The target is a RES domain-containing protein from Cytophagia.

Target sequence: MKVFRLTKSKFASDLSGEGSKLYGGRWNHKGIPCLYLGSSRAMCVLEFSVHVKKEEIPDDLVFVEVILPKCEIFKLTKENLPEDWFSQKISMEIGSNILKENKYLVFQVPSAIIPDEFNYVLNPLHSDFSKVKIKSTVAYHLDERIKQ

Starting binder sequence: QNPNGPYTEEELKKRWAKYSKLFEIFDPFWKEMKRKGKYEGELATKEEFVDFLVNKLGYTRKEALDIFWDVKLGAL

Predicted starting complex, target first:
């Protein structure tokens, strides 16, 4: 299965999840490593663009195409999430519990921006993580029309 | 080093050590957030992180934003 990452060129080969461990994320408390991946390159750009101002756009962005092994993917859906999952406190607790249990290499999450579309949370501590592959790394320049 | 893991806690620390300024920033940052009563179940905002780097560690705003995006894009 193909998933996508938008990052800086210097991090393109680093799948450790250390950035999310240091800062935390929507689906992880700080202290828990994981890697956030988009279902498409467009999803990666959307997730990035809602937070960045035009003057902050890095000049060294790359897309990384990541190949996940054949595996069971735990899917979080609007049907199995609590109604208030948009709250970062709620989503962080849910994702952290899944990561700490360490049953799944990857779990699928709804986008907080477009809830019918998905992102993936990859657990670098899972025994199958060694089967994850980087297929390509390609330079990307954010189209200025996306940010005014 | 195998980029595909699995990673132990020690291996994760070693991989991030080449970005050692991030470690020097985050320890005092989270101590400051704890002093301000920031709850463990909440993300610091971009502005909270950037303001800390500028006002407490003497970074320029441009440097602080570059560091912020290093961390956020390193996590994505």
């Amino acid at each position: 299965m193909k998933v996508f990452r938008l990052t800086k060129s210097k991090f393109a080969s680093d799948l450790s999840g250390e950035g999310s461990k240091l800062y935390g994320g929507r689906w992880n408390h700080k202290g828990i490593p994981c890697l956030y991946l988009g279902s498409s390159r467009a999803m990666c750009v959307l997730e990035f663009s809602v937070h960045v101002k035009k003057e902050e756009i890095p000049d060294d962005l790359v897309f990384v195409e990541v190949i996940l092994p054949k595996c069971e993917i735990f899917k979080l859906t609007k049907e199995n999430l609590p109604e208030d999952w948009f709250s970062q406190k709620i989503s962080m607790e849910i994702g952290s519990n899944i990561l700490k249990e360490n049953k799944y290499l990857v779990f699928q999450v709804p986008s907080a921006i477009i809830p019918d579309e998905f992102n993936y949370v990859l657990n670098p501590l899972h025994s199958d993580f060694s089967k994850v592959k980087i297929k390509s790394t390609v330079a990307y320049h954010l189209d200025e029309r996306i940010k005014q | 080093q195998n980029p595909n893991g699995p990673y132990t806690e020690e291996e994760l620390k070693k991989r991030w050590a080449k970005y050692s300024k991030l470690f020097e920033i985050f320890d005092p940052f989270w101590k400051e957030m704890k002093r301000k009563g920031k709850y463990e179940g909440e993300l610091a905002t971009k502005e909270e992180f950037v303001d800390f780097l500028v006002n407490k560690l003497g970074y320029t705003r441009k440097e602080a934003l570059d560091i912020f995006w290093d961390v956020k894009l390193g996590a994505l």

All structures and binding effects here are computed estimates that only experiments could confirm.

## Variant 1

The binder changes P to L at position 6 and Y to Q at position 39. P6 grazes the target's 124–127 stretch, and Y39 rests on target K89. Is predicted binding lower or higher?

Result: Neither; essentially the same, so the starting design remains the incumbent. L6 settles against target F129 and S130, while Q39 has no lasting contact. The gain and loss may cancel.

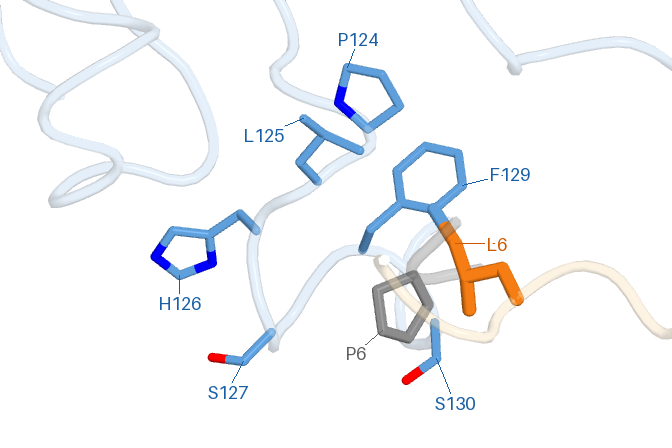
P to L at position 6 near target F129 and S130, with the old side chain gray, the new one orange and target residues blue. Only one of the repeated predictions is pictured each time, with dashes for its possible hydrogen bonds; the text counts only contacts that most of the models share.

## Variant 2

The substitutions are R to E at position 15, Y to K at 19, E to D at 42 and L to F at 43. On the target, R15 pairs with D14, Y19 rests on F11, E42 grazes M92, and L43 lies against G24, G25, Q88 and M92. Is this expected to enhance or reduce affinity?

Result: It is expected to enhance it, and this variant becomes the incumbent. F43 keeps target Q88 and M92, the other three make little contact, and binder G41 gains a backbone hydrogen bond to target H29. The ring may suit the methionine surface, but no substitution is isolated.

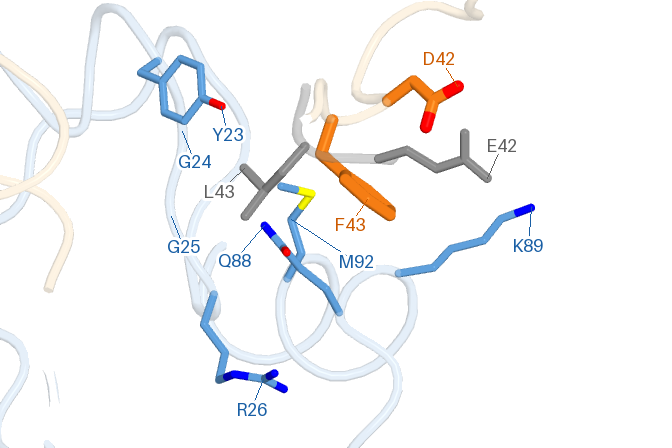
L to F at position 43 and E to D at 42, near target Q88, K89 and M92.

## Variant 3

The binder changes S to F at position 20 and L to F at 73. S20 hydrogen-bonds to target E18, and L73 sits against target T7 and F48. Is the modelled effect on affinity enhancing, neutral or detrimental?

Result: Strongly detrimental. F20 loses the hydrogen bond, while F73 touches more of the target, including L6, F11 and L61. The ring may crowd a site suited to leucine, or the lost bond may matter.

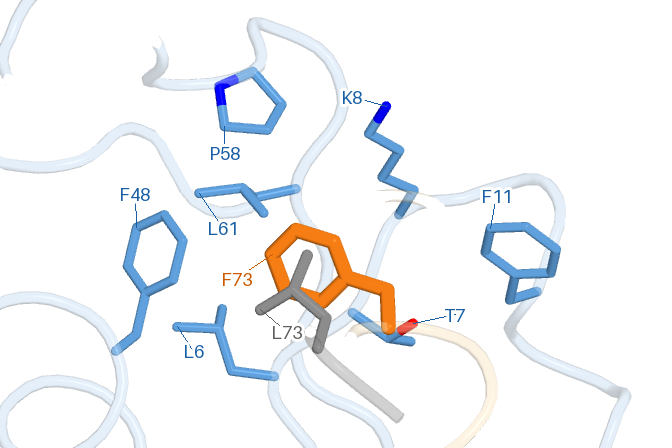
L to F at position 73, among target T7, F11, F48 and L61.

## Variant 4

The substitutions are P to A at position 6, which touches target S130, and F to W at 68, which rests on target Y23. Could you tell me whether predicted affinity improves?

Result: No, it drops. A6 loses its contact, and W68 still meets target Y23. The contacts explain little, though the larger ring may fit less well.

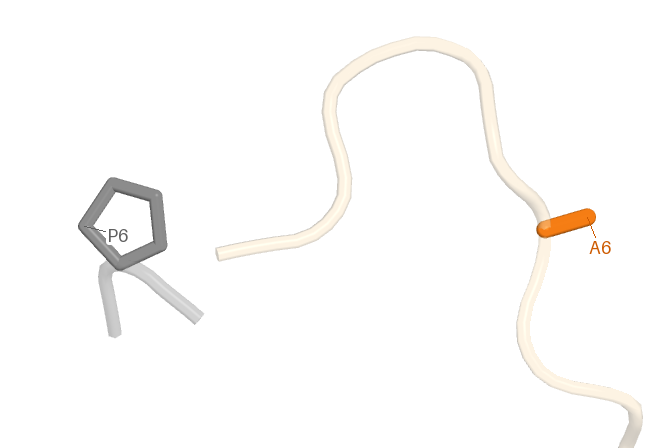
P to A at position 6, with the old binder laid onto the new pose and no target residue close enough to draw.

## Variant 5

The binder changes A to F at position 44, F to Y at 49, G to Q at 74 and A to L at 75. A44 and F49 contact target Y23, G74 grazes target S20, C34 and Y36, and A75 sits on target S20. Will the target be bound less tightly in the model?

Result: Yes, much less tightly. F44 loses the backbone hydrogen bond to target Y23, Y49 stays on that residue, Q74 bonds to target G19, and L75 extends to target Y23 and G24. The pose shifts, perhaps because of the added bulk around target Y23.

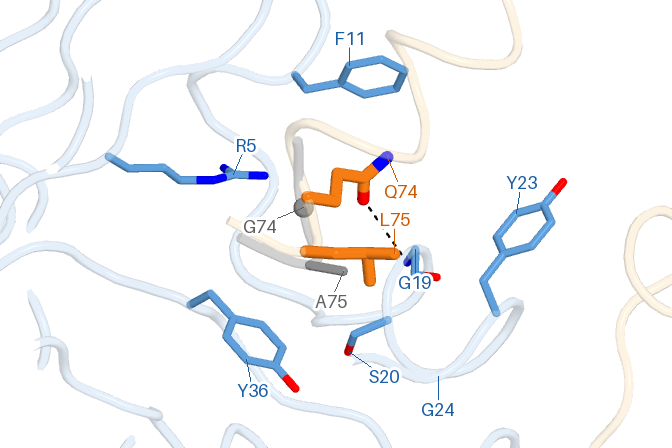
A to L at position 75 and G to Q at 74, near target G19, S20 and Y23.

## Variant 6

The substitutions are F to L at both positions 26 and 43. F26 covers target L22 and Y23, and F43 lies on target Q88 and M92. Is this binder predicted to improve?

Result: It appears not; binding worsens sharply. L26 keeps only target L22, L43 regains its original contacts, and binder E40 loses its salt bridge to target K30. Either ring may supply packing that leucine cannot.

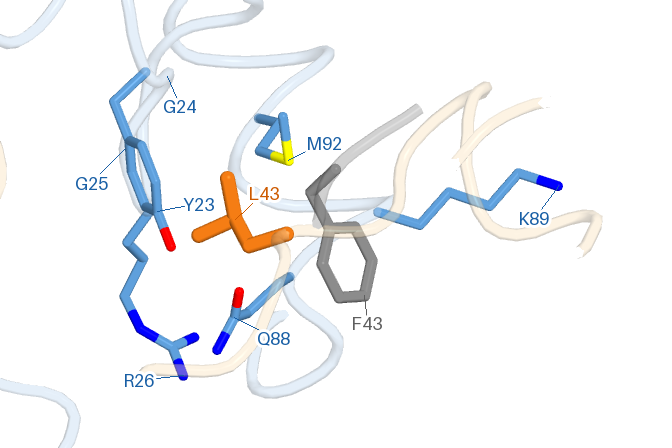
F to L at position 43, near target G24, G25, Q88 and M92.

## Variant 7

The binder changes F to Q at position 43 and D to M at 70. F43 rests on target Q88 and M92, while D70 touches target F11 and forms salt bridges with target K8 and K10. Is computed binding lower or higher?

Result: Much lower. Q43 hydrogen-bonds to target Q88 but leaves M92, and M70 keeps only target F11. Losing both nonpolar packing and charge pairing is a plausible cause.

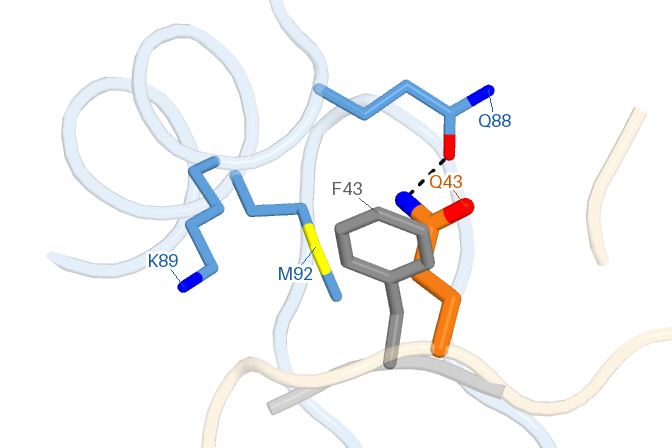
F to Q at position 43, beside target Q88, K89 and M92.

## Variant 8

The substitutions are W to K at position 16 and G to Q at 74. W16 bonds to target S16 and lies against target E18, K21 and P33; G74 only brushes target S20, C34 and Y36. Are these expected to enhance or reduce affinity?

Result: They are expected to enhance it, making this the incumbent. The pose shifts, K16 touches target G31, and Q74 hydrogen-bonds to the backbone of target G19. Glutamine may fill space that glycine leaves empty, which would suggest that other substitutions hurt variant 5.

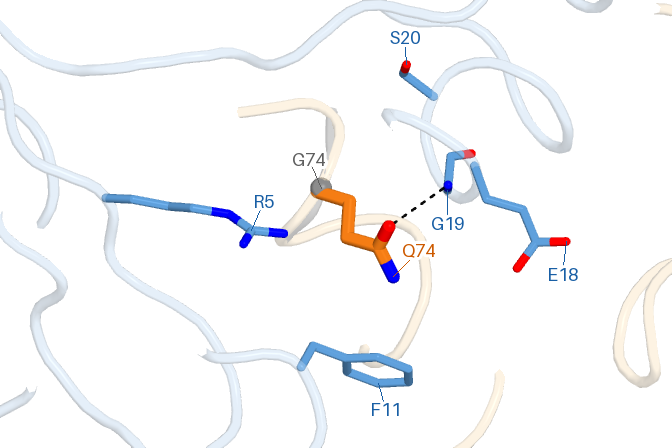
G to Q at position 74, near target E18, G19 and S20.

## Variant 9

The binder changes S to K at position 20 and F to Y at 49. S20 bonds to target E18, and F49 now has no lasting target contact. Would you class the predicted effect as enhancing, neutral or detrimental?

Result: Detrimental. Neither new residue holds a target contact. As in variant 3, a large residue at position 20 loses the hydrogen bond, although the added hydroxyl of Y49 could also be responsible.

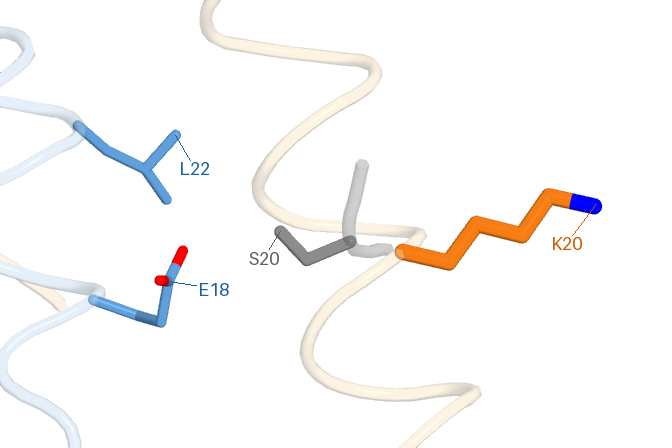
S to K at position 20, near target E18 and L22.

## Variant 10

The substitutions are K to V at position 46 and D to N at 70. K46 bonds to the backbone of target H51 and pairs with target E56; D70 pairs with target K8 and K10. Could you say whether modelled affinity improves?

Result: No, it drops. V46 merely touches target E56, and N70 offers target K8 a neutral hydrogen bond. Both positions give up salt bridges, which probably accounts for the decline.

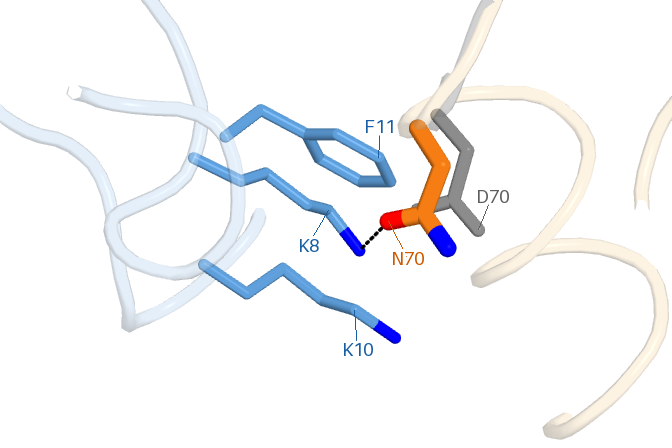
D to N at position 70, beside target K8, K10 and F11.

## Variant 11

The binder changes L to A at position 22 and D to E at 70. Binder L22 rests on the target's own L22, and D70 bridges target K8 and K10. Is the target predicted to be bound less tightly?

Result: Yes, less tightly. A22 loses contact, E70 keeps only the salt bridge to target K10, and the pose shifts. The longer acid may be poorly placed to pair with both lysines, though the lost leucine packing could also matter.

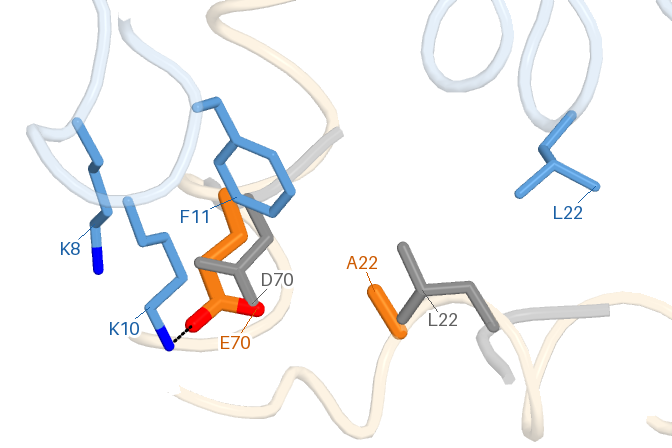
D to E at position 70 and L to A at 22, with target K8, K10, F11 and L22.

## Variant 12

The substitutions are E to K at position 15 and A to L at 75. E15 now pairs with target K21 and touches target P33 and L125; A75 sits on target S20. Does the model suggest an improved binder?

Result: It appears not; binding worsens. K15 loses its contacts, as might follow from placing a positive charge near lysine. L75 again reaches target Y23 and G24, possibly crowding them.

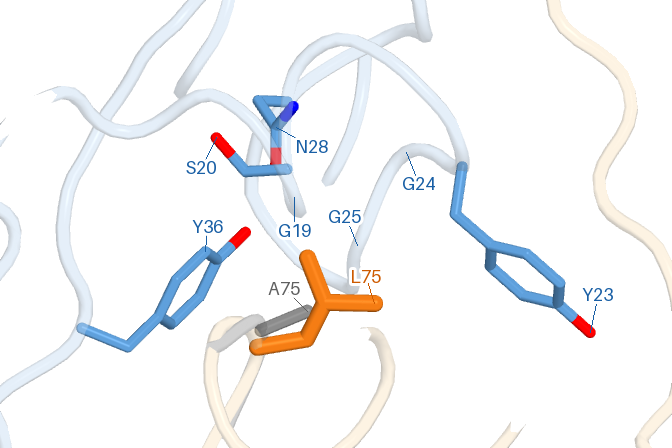
A to L at position 75, near target S20, Y23 and G24.

## Variant 13

The binder changes K to W at position 16 and K to Y at 19, restoring both starting residues. K16 touches target G31, and K19 has no lasting contact. Is predicted binding lower or higher?

Result: Higher, and this variant becomes the incumbent. In a shifted pose, W16 lies against target F11, E18, G19 and L22 and hydrogen-bonds to target D14, while Y19 only grazes target K10 and L22. The broad tryptophan ring probably contributes more, which also points to Q74 as the useful substitution in variant 8.

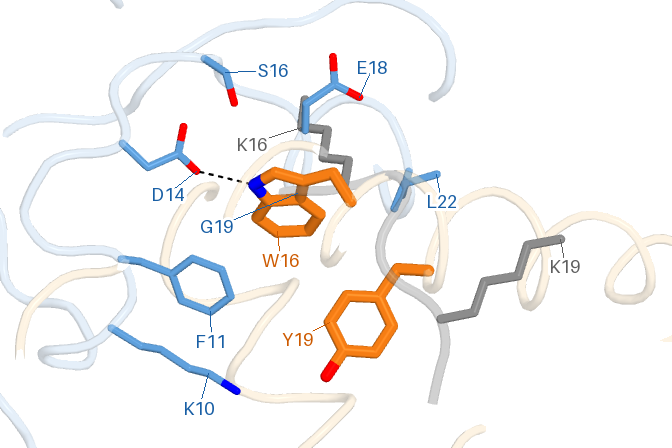
K to W at position 16 and K to Y at 19 near target F11, D14, E18 and L22, with the old binder laid onto the new pose.

## Variant 14

The substitutions are Y to L at position 19, which grazes target K10 and L22, and A to F at 44, which now has no lasting contact. Is affinity expected to rise or fall?

Result: It is expected to do neither, so the incumbent stays. L19 brushes target L22. F44 meets target Y23 while binder F23 and W30 leave it, perhaps an even exchange.

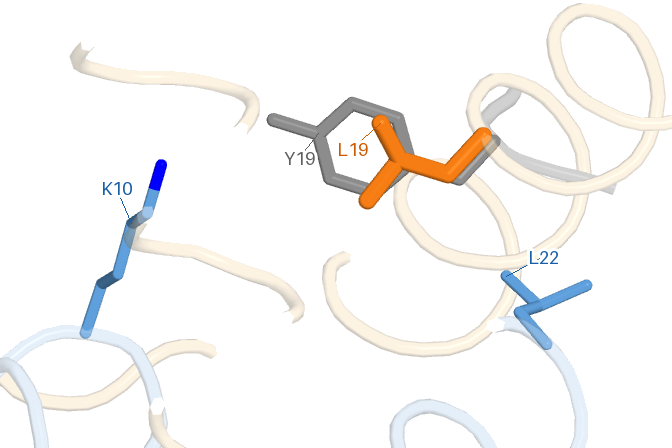
Y to L at position 19, near target K10 and L22.

## Variant 15

The binder changes S to A at position 20 and E to D at 47. S20 now only skims target L22; E47 pairs with target K53 but lies near the like-charged target E56. Is the computed effect enhancing, neutral or detrimental?

Result: Neutral, and the incumbent stays. A20 still skims target L22, and D47 hardly reaches target K53. Losing an attraction and a repulsion together may balance out.

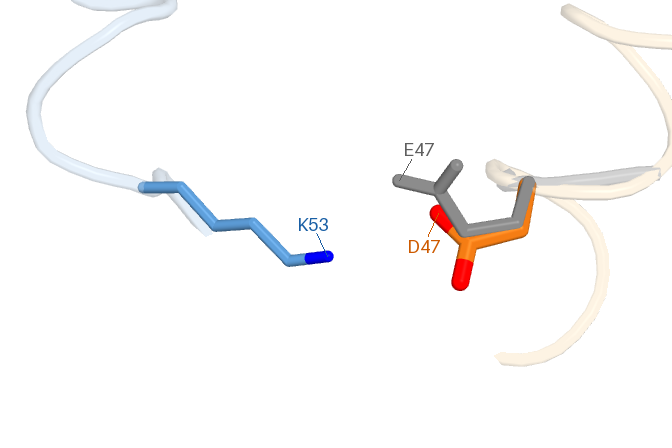
E to D at position 47, beside target K53.

## Variant 16

The substitutions are K to A at position 13 and A to P at 44. Neither old residue holds a target contact. Could you tell me whether predicted affinity improves?

Result: No, it holds steady, and the incumbent stays. A13 remains clear of the target and P44 only brushes target Y23, so both positions seem peripheral in this pose.

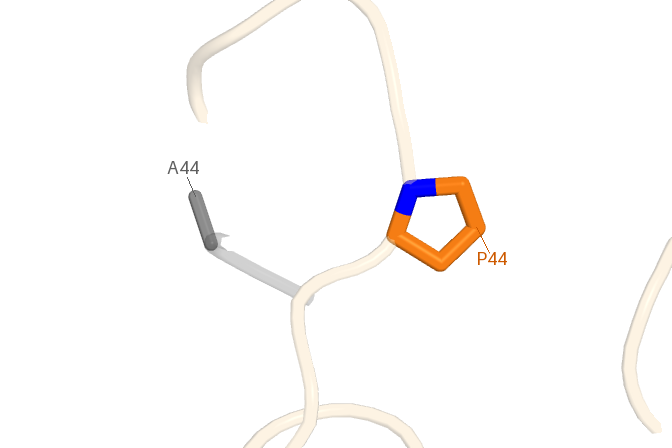
A to P at position 44, with the old binder laid onto the new pose and no target residue near enough to draw.

## Variant 17

The binder changes G to Q at position 5, which grazes target S9 and K10, and W to I at 30, which rests on target Y23 and K30. Will the target be bound less tightly in the model?

Result: No, about equally tightly, and the incumbent stays. Q5 brushes target K10, and I30 loses the tryptophan's contacts. A new salt bridge from binder D27 to target K30 may compensate.

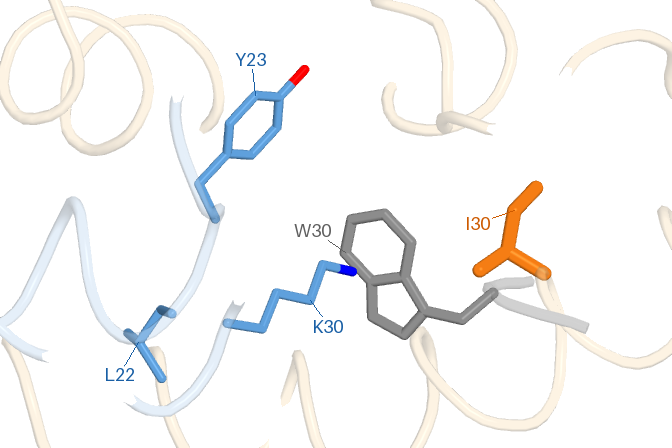
W to I at position 30, near target L22, Y23 and K30.

## What the target favors

The best design is variant 13: QNPNGPYTEEELKKEWAKYSKLFEIFDPFWKEMKRKGKYEGDFATKEEFVDFLVNKLGYTRKEALDIFWDVKLQAL

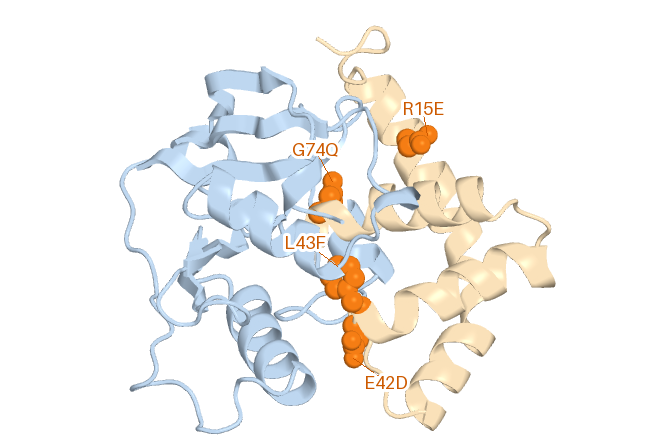
The final complex, with the target pale blue, the binder pale orange and side chains that differ from the start as orange spheres.

Its predicted binding is far better than the starting design's. It retains R to E at position 15, E to D at 42, L to F at 43 and G to Q at 74. Substitutions were always tested together, so preferences at single positions are inferences.

The predictions favor a short acid, D70, between target K8 and K10, and a base, K46, facing target E56. E15 also pairs with target K10 in the final pose, and Q74 hydrogen-bonds to target D14 and the backbone of target E18 and G19.

For packing, they favor W16 against target F11 and L22, aromatic F49 and F68 around target Y23, and L73 against target T7 and F48. Keeping F26 and F43 is also favored, though their final contacts do not show why. Binder W69 meets target F48, H51 and V52 but was never varied.

In the final pose, binder positions 5, 13, 19, 30, 44 and 47 appear tolerant. The predictions argue against large residues at positions 20 and 75, larger rings at 68 and 73, tyrosine at 49, and removing the charge at 46 or 70. Extra contacts alone do not ensure better predicted binding.